The target was the TPR repeat-containing protein associated with Hsp90, from Saccharomyces cerevisiae.

Target sequence: SQFEKQKEQGNSLFKQGLYREAVHCYDQLITAQPQNPVGYSNKAMALIKLGEYTQAIQMCQQGLRYTSTAEHVAIRSKLQYRLELAQGAVGSVQIPVVEVDELPEGYDRS

Starting nanobody, numbered sequentially along the chain: EVQVVESGGGLVQPGGSLRLSCAASGFTSDDGRLVYGWYRQAPGNQHERVAIIYSDTRTEYPDSVKGRFTISRDNAKNTGYLQMNSLKSEDTAVYYCATIDAFDVDRDEFYWGQGTQVTVSS

In silico complex, binder last:
Amino acid sequence: SQFEKQKEQGNSLFKQGLYREAVHCYDQLITAQPQNPVGYSNKAMALIKLGEYTQAIQMCQQGLRYTSTAEHVAIRSKLQYRLELAQGAVGSVQIPVVEVDELPEGYDRS
Amino acid sequence: EVQVVESGGGLVQPGGSLRLSCAASGFTSDDGRLVYGWYRQAPGNQHERVAIIYSDTRTEYPDSVKGRFTISRDNAKNTGYLQMNSLKSEDTAVYYCATIDAFDVDRDEFYWGQGTQVTVSS
């Protein structure tokens, strides 16, 4: 199918280390089938490789919305893994490291 | 070619124990990123997931087996395990291993084994 060809193009770019280009291909998957978790799952992995962890978390969360059936357990497990990988990469900030002391004026504690 | 093979099923008395094994081969990565799931199906019933271990080693169990079943894995051997203790007649089913590489962008569905029969009967 056209969806599978676009997925294969993105995956080829991903395997070459061309992660930004892969993201563009995966965006096309999401546009074509916005309720299919595959586009979100692959985009999240490419974003993780780019170090864009906050965006990867958002993609995983969006993709997980479409994995509620028994048929989606495999891709749900991949999305959960990728969500936790991205959260782990920013996990040190779950303890507000800039907060624990005084912040310069004009800064919020987080 | 990816292959998933279960072993360790059999006949056991109520209260007994069995250990199932899931040998996974043919994956291109050996860095311990496989997800293992164990499912079971009794005649007339739908498939039920009884355990999953994620690539980061987190586990999940339904209430029906929690405290009695333990999933584990040996990353060096690409093998997953299900230790089943305090077995009940209700645990009688064919048990299937499901696995997937969490880093794989190509595959979006589990690979499944052929199943191994577990029968709990006095």
């Amino acid at each position: 199918s056209q969806f599978e060809k676009q997925k294969e193009q993105g995956n080829s770019l991903f395997k070459q280390g061309l992660y930004r280009e892969a993201v563009h291909c995966y965006d096309q998957l999401i546009t074509a089938q916005p309720q299919n978790p595959v586009g979100y799952s692959n985009k999240a992995m490419a974003l993780i490789k780019l170090g864009e962890y906050t965006q990867a978390i958002q993609m995983c969360q969006q993709g997980l919305r479409y994995t509620s059936t028994a048929e989606h357990v495999a891709i749900r497990s991949k999305l959960q893994y990728r969500l936790e990988l991205a959260q782990g990469a920013v996990g040190s900030v779950q303890i507000p490291v800039v907060e624990v002391d005084e912040l310069p004026e004009g800064y919020d504690r987080s | 070619e990816v292959q998933v093979v279960e072993s360790g099923g059999g006949l056991v008395q109520p209260g007994g124990s069995l250990r199932l094994s899931c040998a996974a081969s043919g994956f291109t990565s050996d860095d311990g990123r496989l997800v293992y799931g164990w499912y079971r199906q009794a005649p007339g019933n739908q498939h039920e997931r009884v355990a999953i271990i994620y690539s980061d080693t987190r586990t999940e169990y339904p209430d029906s087996v929690k405290g009695r079943f333990t999933i584990s894995r040996d990353n060096a051997k690409n093998t997953g395990y299900l230790q089943m203790n305090s077995l009940k007649s209700e645990d009688t089913a064919v048990y299937y291993c499901a696995t997937i590489d969490a880093f794989d962008v190509d595959r979006d569905e589990f690979y499944w084994g052929q199943g191994t029969q577990v029968t709990v009967s006095s």

All structures and binding effects described here were predicted by computation, and none was measured.

## Step 1: D108W

The mutation D108W, in the binder's CDR3, greatly reduced predicted binding. The aspartate had formed salt bridges with target K7 and K78 while resting against V38 and I75. With tryptophan there, the complex could not be modelled with confidence, leaving no new contacts to interpret. A bulky indole probably fitted poorly where a small polar group had sat between two lysines. The starting design remained the baseline.

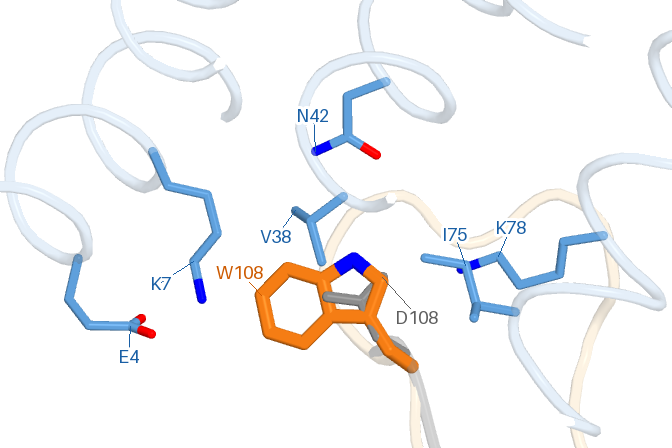
D108W beside target K7, V38, I75 and K78, with the old side chain in gray, the new one in orange and target residues in blue. Throughout, dashed lines are the polar contacts of just the one model drawn; the text counts only contacts that most of the models share.

## Step 2: F103Y

Predicted binding improved with F103Y in CDR3, and this variant became the baseline. Phenylalanine had lain against target M45, Y81 and L85. Tyrosine kept M45 and Y81, gave up L85, and added a hydrogen bond to target K49 and a backbone hydrogen bond to R82. The gain may have come from keeping a ring on this hydrophobic patch while offering a hydroxyl to the neighbouring lysine.

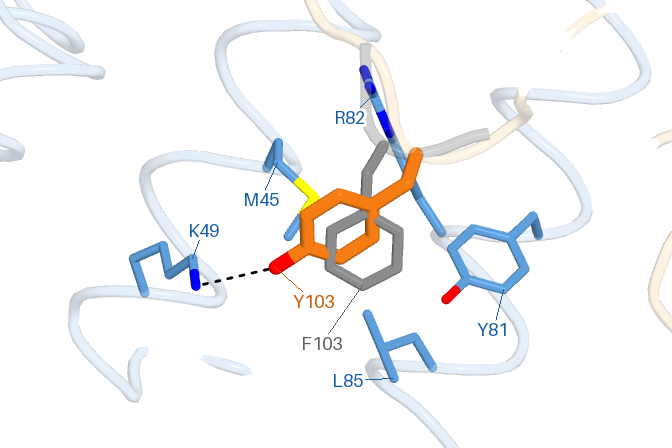
F103Y with target M45, K49, Y81, R82 and L85.

## Step 3: Y54I

In CDR2, Y54I greatly improved predicted binding and was carried forward alongside F103Y. Tyrosine had touched target S77, whereas isoleucine settled against Q80 and Y81, and the binder shifted on the target. Binder S55 and T57 both gained hydrogen bonds to target E84, and binder D56 no longer held its negative charge close to that glutamate.

In exchange, binder Y103 lost its backbone bond to target R82, and binder D108 lost contact with target V38. The shorter, branched side chain plausibly let CDR2 sit better along the target helix, so the benefit may have belonged to the whole loop.

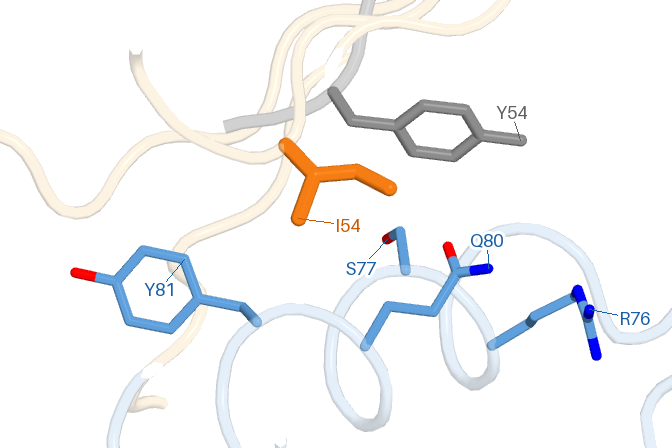
Y54I with target R76, S77, Q80 and Y81.

## Step 4: T57S

T57S, also in CDR2, left predicted binding essentially unchanged, and the baseline kept threonine. Serine made the same hydrogen bond to target E84, suggesting that threonine's extra methyl group contributed little. Next door, binder R58 traded its contact with target Q80 for a salt bridge with E84, and binder Y103 came against target K49, with no net benefit.

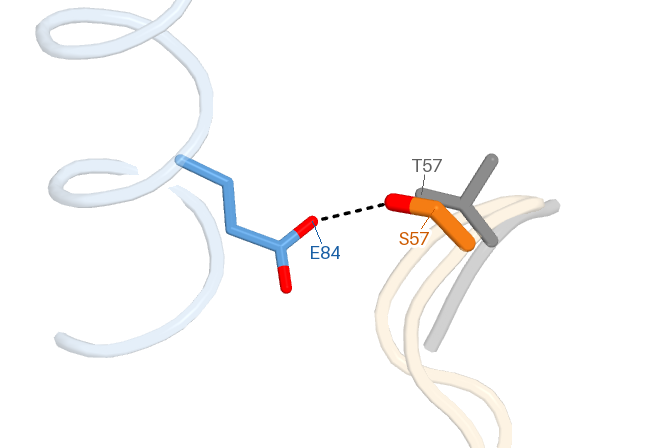
T57S with target E84.

## Step 5: Y103F

Restoring phenylalanine in CDR3 with Y103F made no appreciable difference to predicted binding. Both rings contacted target M45, Y81 and L85, although the variant lost the contacts of binder T57 with target E84 and binder R58 with target Q80. In this baseline, tyrosine no longer showed its hydrogen bond to target K49, which may explain why the hydroxyl that helped in step 2 was now dispensable. Y103 was retained.

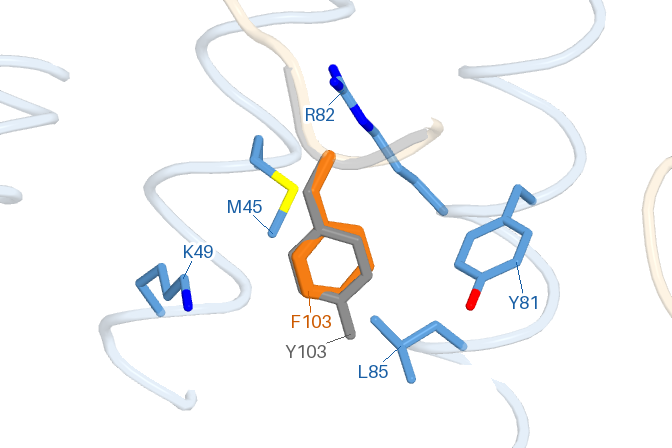
Y103F with target M45, K49, Y81, R82 and L85.

## Step 6: D106S

Predicted binding held steady with D106S in CDR3, so the mutation was not adopted. Aspartate had made a salt bridge with target K15, a hydrogen bond to N11 and a backbone hydrogen bond to K7. Serine replaced these with a hydrogen bond to K15, while elsewhere binder T57 lost its bond to target E84. A small neutral polar group apparently served as well as the charge, perhaps because salt bridges open to water often add little.

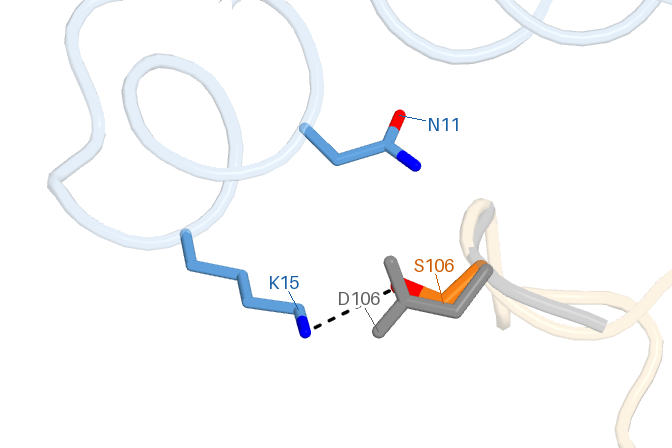
D106S with target N11 and K15.

## Step 7: F110K

F110K, late in CDR3, sharply reduced predicted binding and was discarded. Phenylalanine had covered target V73 and A74, which lysine only grazed. These small nonpolar residues suit an aromatic face and offer no side-chain partner for a positive charge, so lost hydrophobic packing was the likely cause. Binder R58 moved from target Q80 to V97, and binder R49 bonded to the backbone of target R109, but these contacts did not compensate.

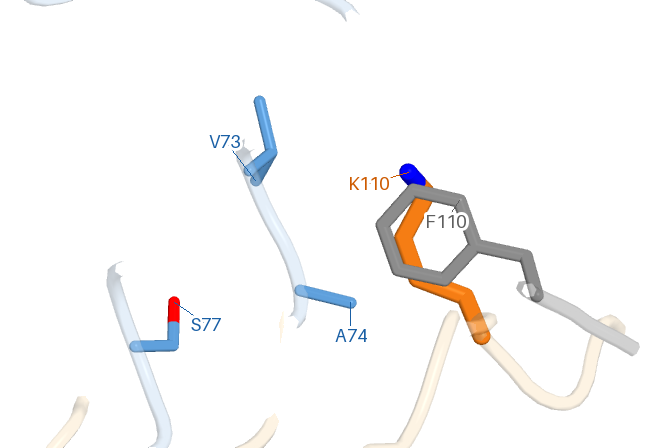
F110K with target V73, A74 and S77.

## Step 8: R58T

With R58T in CDR2, predicted binding was about the same, and the baseline stood. Arginine had leaned on target Q80, whereas threonine formed a hydrogen bond to E84. Binder T57 lost its own bond to that glutamate, so one hydroxyl seems simply to have taken over from another. Binder R33 also gained packing and a hydrogen bond with target Y81, without an overall advantage.

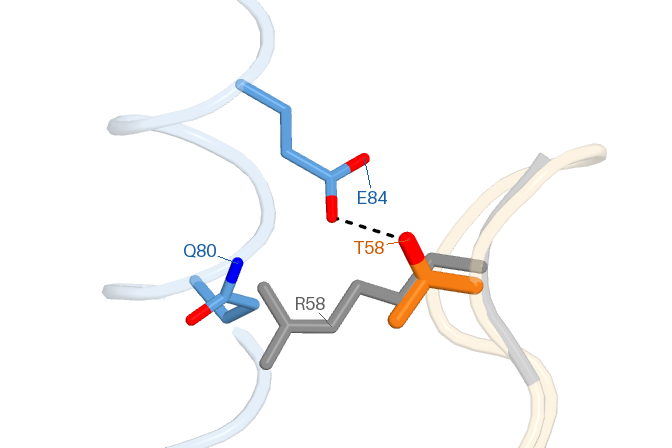
R58T with target Q80 and E84.

## Step 9: R58Y

An aromatic residue at the same position, R58Y, left predicted binding effectively unchanged. Tyrosine lay across target Q80 and E84, where arginine had contacted only Q80, and binder T57 again lost its bond to E84. Since charged, small polar and aromatic side chains fared alike, position 58 appeared to be permissive. Arginine stayed in the baseline.

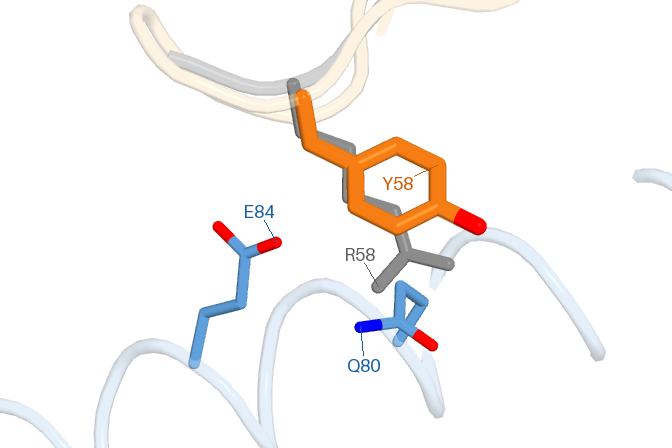
R58Y with target Q80 and E84.

## Step 10: D108F

D108F in CDR3 reduced predicted binding and was not kept. Phenylalanine preserved the contact with target I75 and added V38 and N42, but gave up the salt bridges to K7 and K78. Binder D106 also lost its backbone bond to target K7. Extra packing apparently could not replace a polar partner for the lysines. This agreed with step 1, where the larger tryptophan had carried a heavier penalty against an earlier baseline.

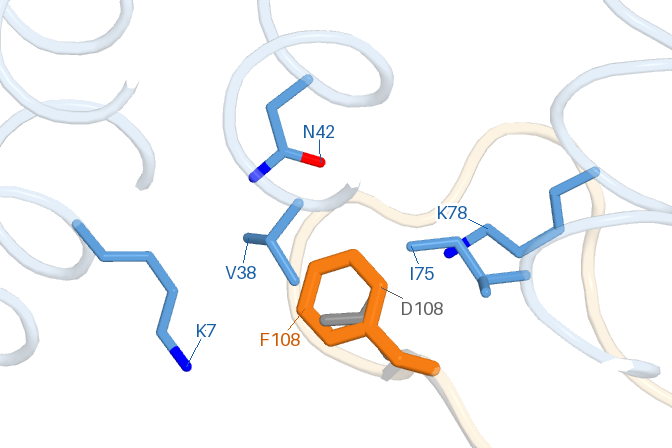
D108F with target K7, V38, N42, I75 and K78.

## Step 11: A102Q

Predicted binding was greatly reduced by A102Q in CDR3, so alanine stayed. Like alanine, glutamine rested on target Y81 and made a backbone hydrogen bond to R82. Elsewhere, binder V105 lost contact with target M45, and binder R33 engaged G106, Y107 and D108 in the target's tail. These contacts did not readily explain so large a penalty, although crowding by the longer side chain was one possibility.

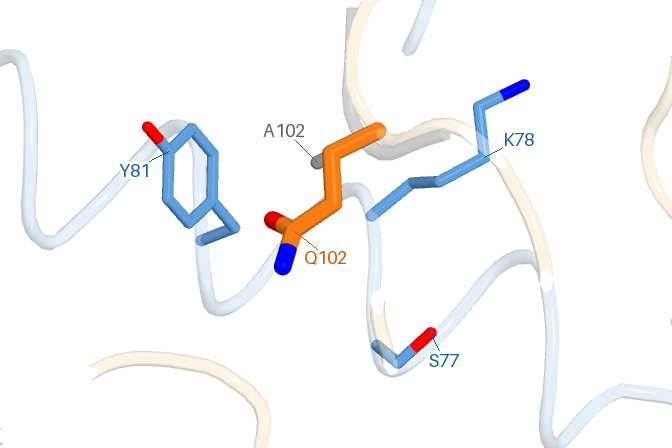
A102Q with target S77, K78 and Y81.

## Step 12: A102E

Placing glutamate there, A102E, also caused a large reduction in predicted binding, and the baseline was kept. Residue 102 lost its contacts with target Y81 and R82 and only brushed M45 as the binder moved to a different pose. Binder I54 left target Q80, and binder S55 and T57 lost their bonds to target E84, undoing much of the arrangement from step 3.

Binder V35 and I52 now met target Y81, and binder R49 paired with target E84, but this was not enough. The original pose probably could not accommodate a long, charged side chain at 102.

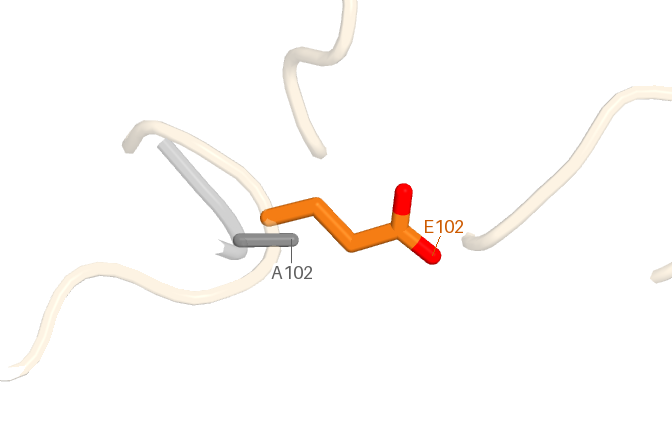
A102E, with the old binder superimposed on the new pose and no target residue near enough to draw.

## Step 13: G32I

G32I in CDR1 slightly improved predicted binding and joined the baseline. Glycine had made only marginal contact with target Y81, and isoleucine had no consistent target contact at all. The gains lay elsewhere: binder R33 and S55 packed against Y81, and binder Y103 formed a hydrogen bond to it. The effect was therefore probably indirect, with the replacement of a flexible glycine perhaps biasing the loop toward a useful shape.

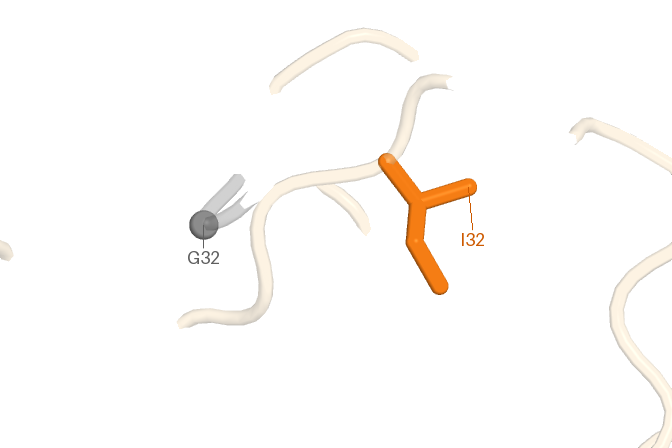
G32I, with the old binder overlaid on the new pose and no target residue close enough to show.

## Step 14: A102D

A102D in CDR3 strongly reduced predicted binding and was set aside. Aspartate kept alanine's contacts with target Y81 and R82, and even added packing on K78 and a salt bridge with R82. However, binder Y103 lost both its packing and its hydrogen bond with target Y81, and binder V35 left target S77.

A new salt bridge thus did not guarantee a better design. Because neutral glutamine had fared poorly along with both acids, limited room at 102 was a more consistent explanation than charge alone.

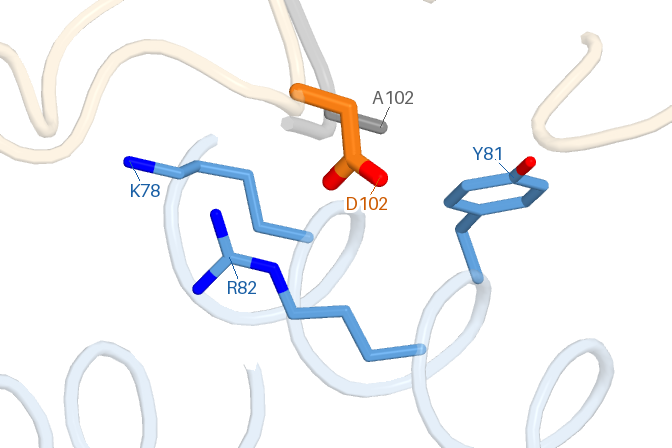
A102D with target K78, Y81 and R82.

## Step 15: D108N

No clear change in predicted binding followed D108N in CDR3, and aspartate was retained. Asparagine stayed against target I75 and replaced the salt bridges to K7 and K78 with a hydrogen bond to K78. Binder S55 lost its packing on target Y81, and binder Y103 and D106 lost hydrogen bonds to target Y81 and K7 respectively, at little apparent cost. Set beside the aromatic variants, this suggested that compact size and polarity mattered more at 108 than a formal charge.

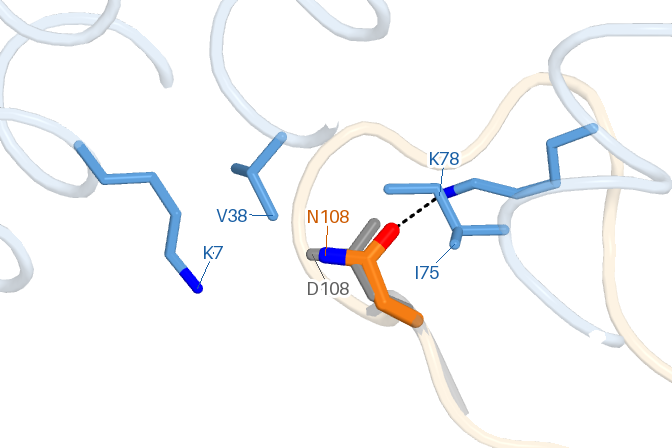
D108N with target K7, V38, I75 and K78.

## Step 16: Y103F

Y103F, now in the baseline containing I32, again left predicted binding about unchanged, and tyrosine was kept. Phenylalanine maintained the packing on target M45 and Y81, lost the hydrogen bond to Y81 and picked up L85. Binder V35 moved from target S77 to Y81, which binder S55 no longer touched. As in step 5, the ring seemed to supply most of this position's value.

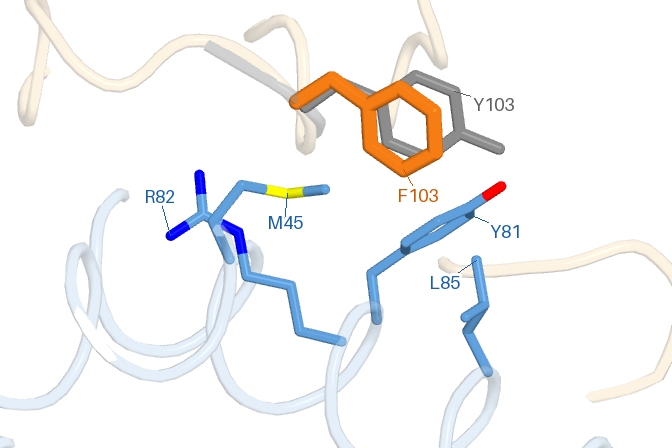
Y103F with target M45, Y81, R82 and L85.

## The final design and what the target favored

The best design carried G32I/Y54I/F103Y. Its predicted binding was greatly improved over the start, and its interface was modelled with confidence.

Final sequence: EVQVVESGGGLVQPGGSLRLSCAASGFTSDDIRLVYGWYRQAPGNQHERVAIIISDTRTEYPDSVKGRFTISRDNAKNTGYLQMNSLKSEDTAVYYCATIDAYDVDRDEFYWGQGTQVTVSS

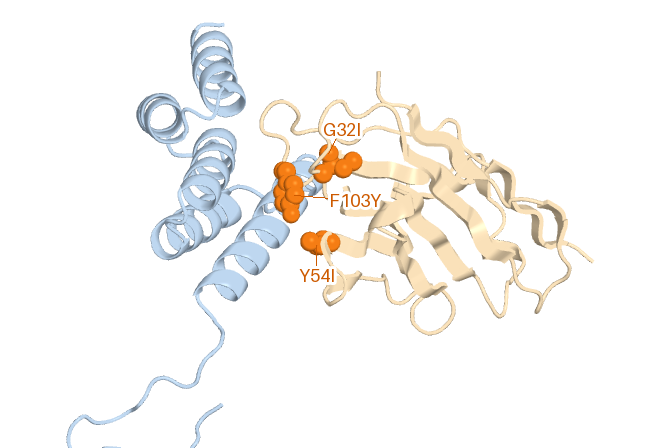
The whole final complex, with the target in pale blue, the binder in pale orange and the side chains that differ from the start as orange spheres.

The predictions favored a binder that laid CDR3 across the target's helices, supported by CDR2. In CDR3, they preferred a small alanine at 102 against target Y81, an aromatic ring at 103 over target M45 and Y81, a compact polar aspartate or asparagine at 108 beside target K78, and a hydrophobic phenylalanine at 110 on target V73 and A74. Binder D104, V105 and R107 supplied backbone hydrogen bonds, with V105 also packing around target F14 and M45, but their side chains were never varied.

In CDR2, the predictions favored isoleucine over tyrosine at 54, against target Q80 and Y81, in a pose where the hydroxyls of binder residues 55 and 57 reached target E84. Binder positions 57, 58 and 106 tolerated the mutations tried, and isoleucine at 32 in CDR1 gave a small, probably indirect benefit. The changes to avoid, according to the predictions, were longer polar or acidic side chains at 102, bulky aromatics at 108, and lysine in place of the ring at 110.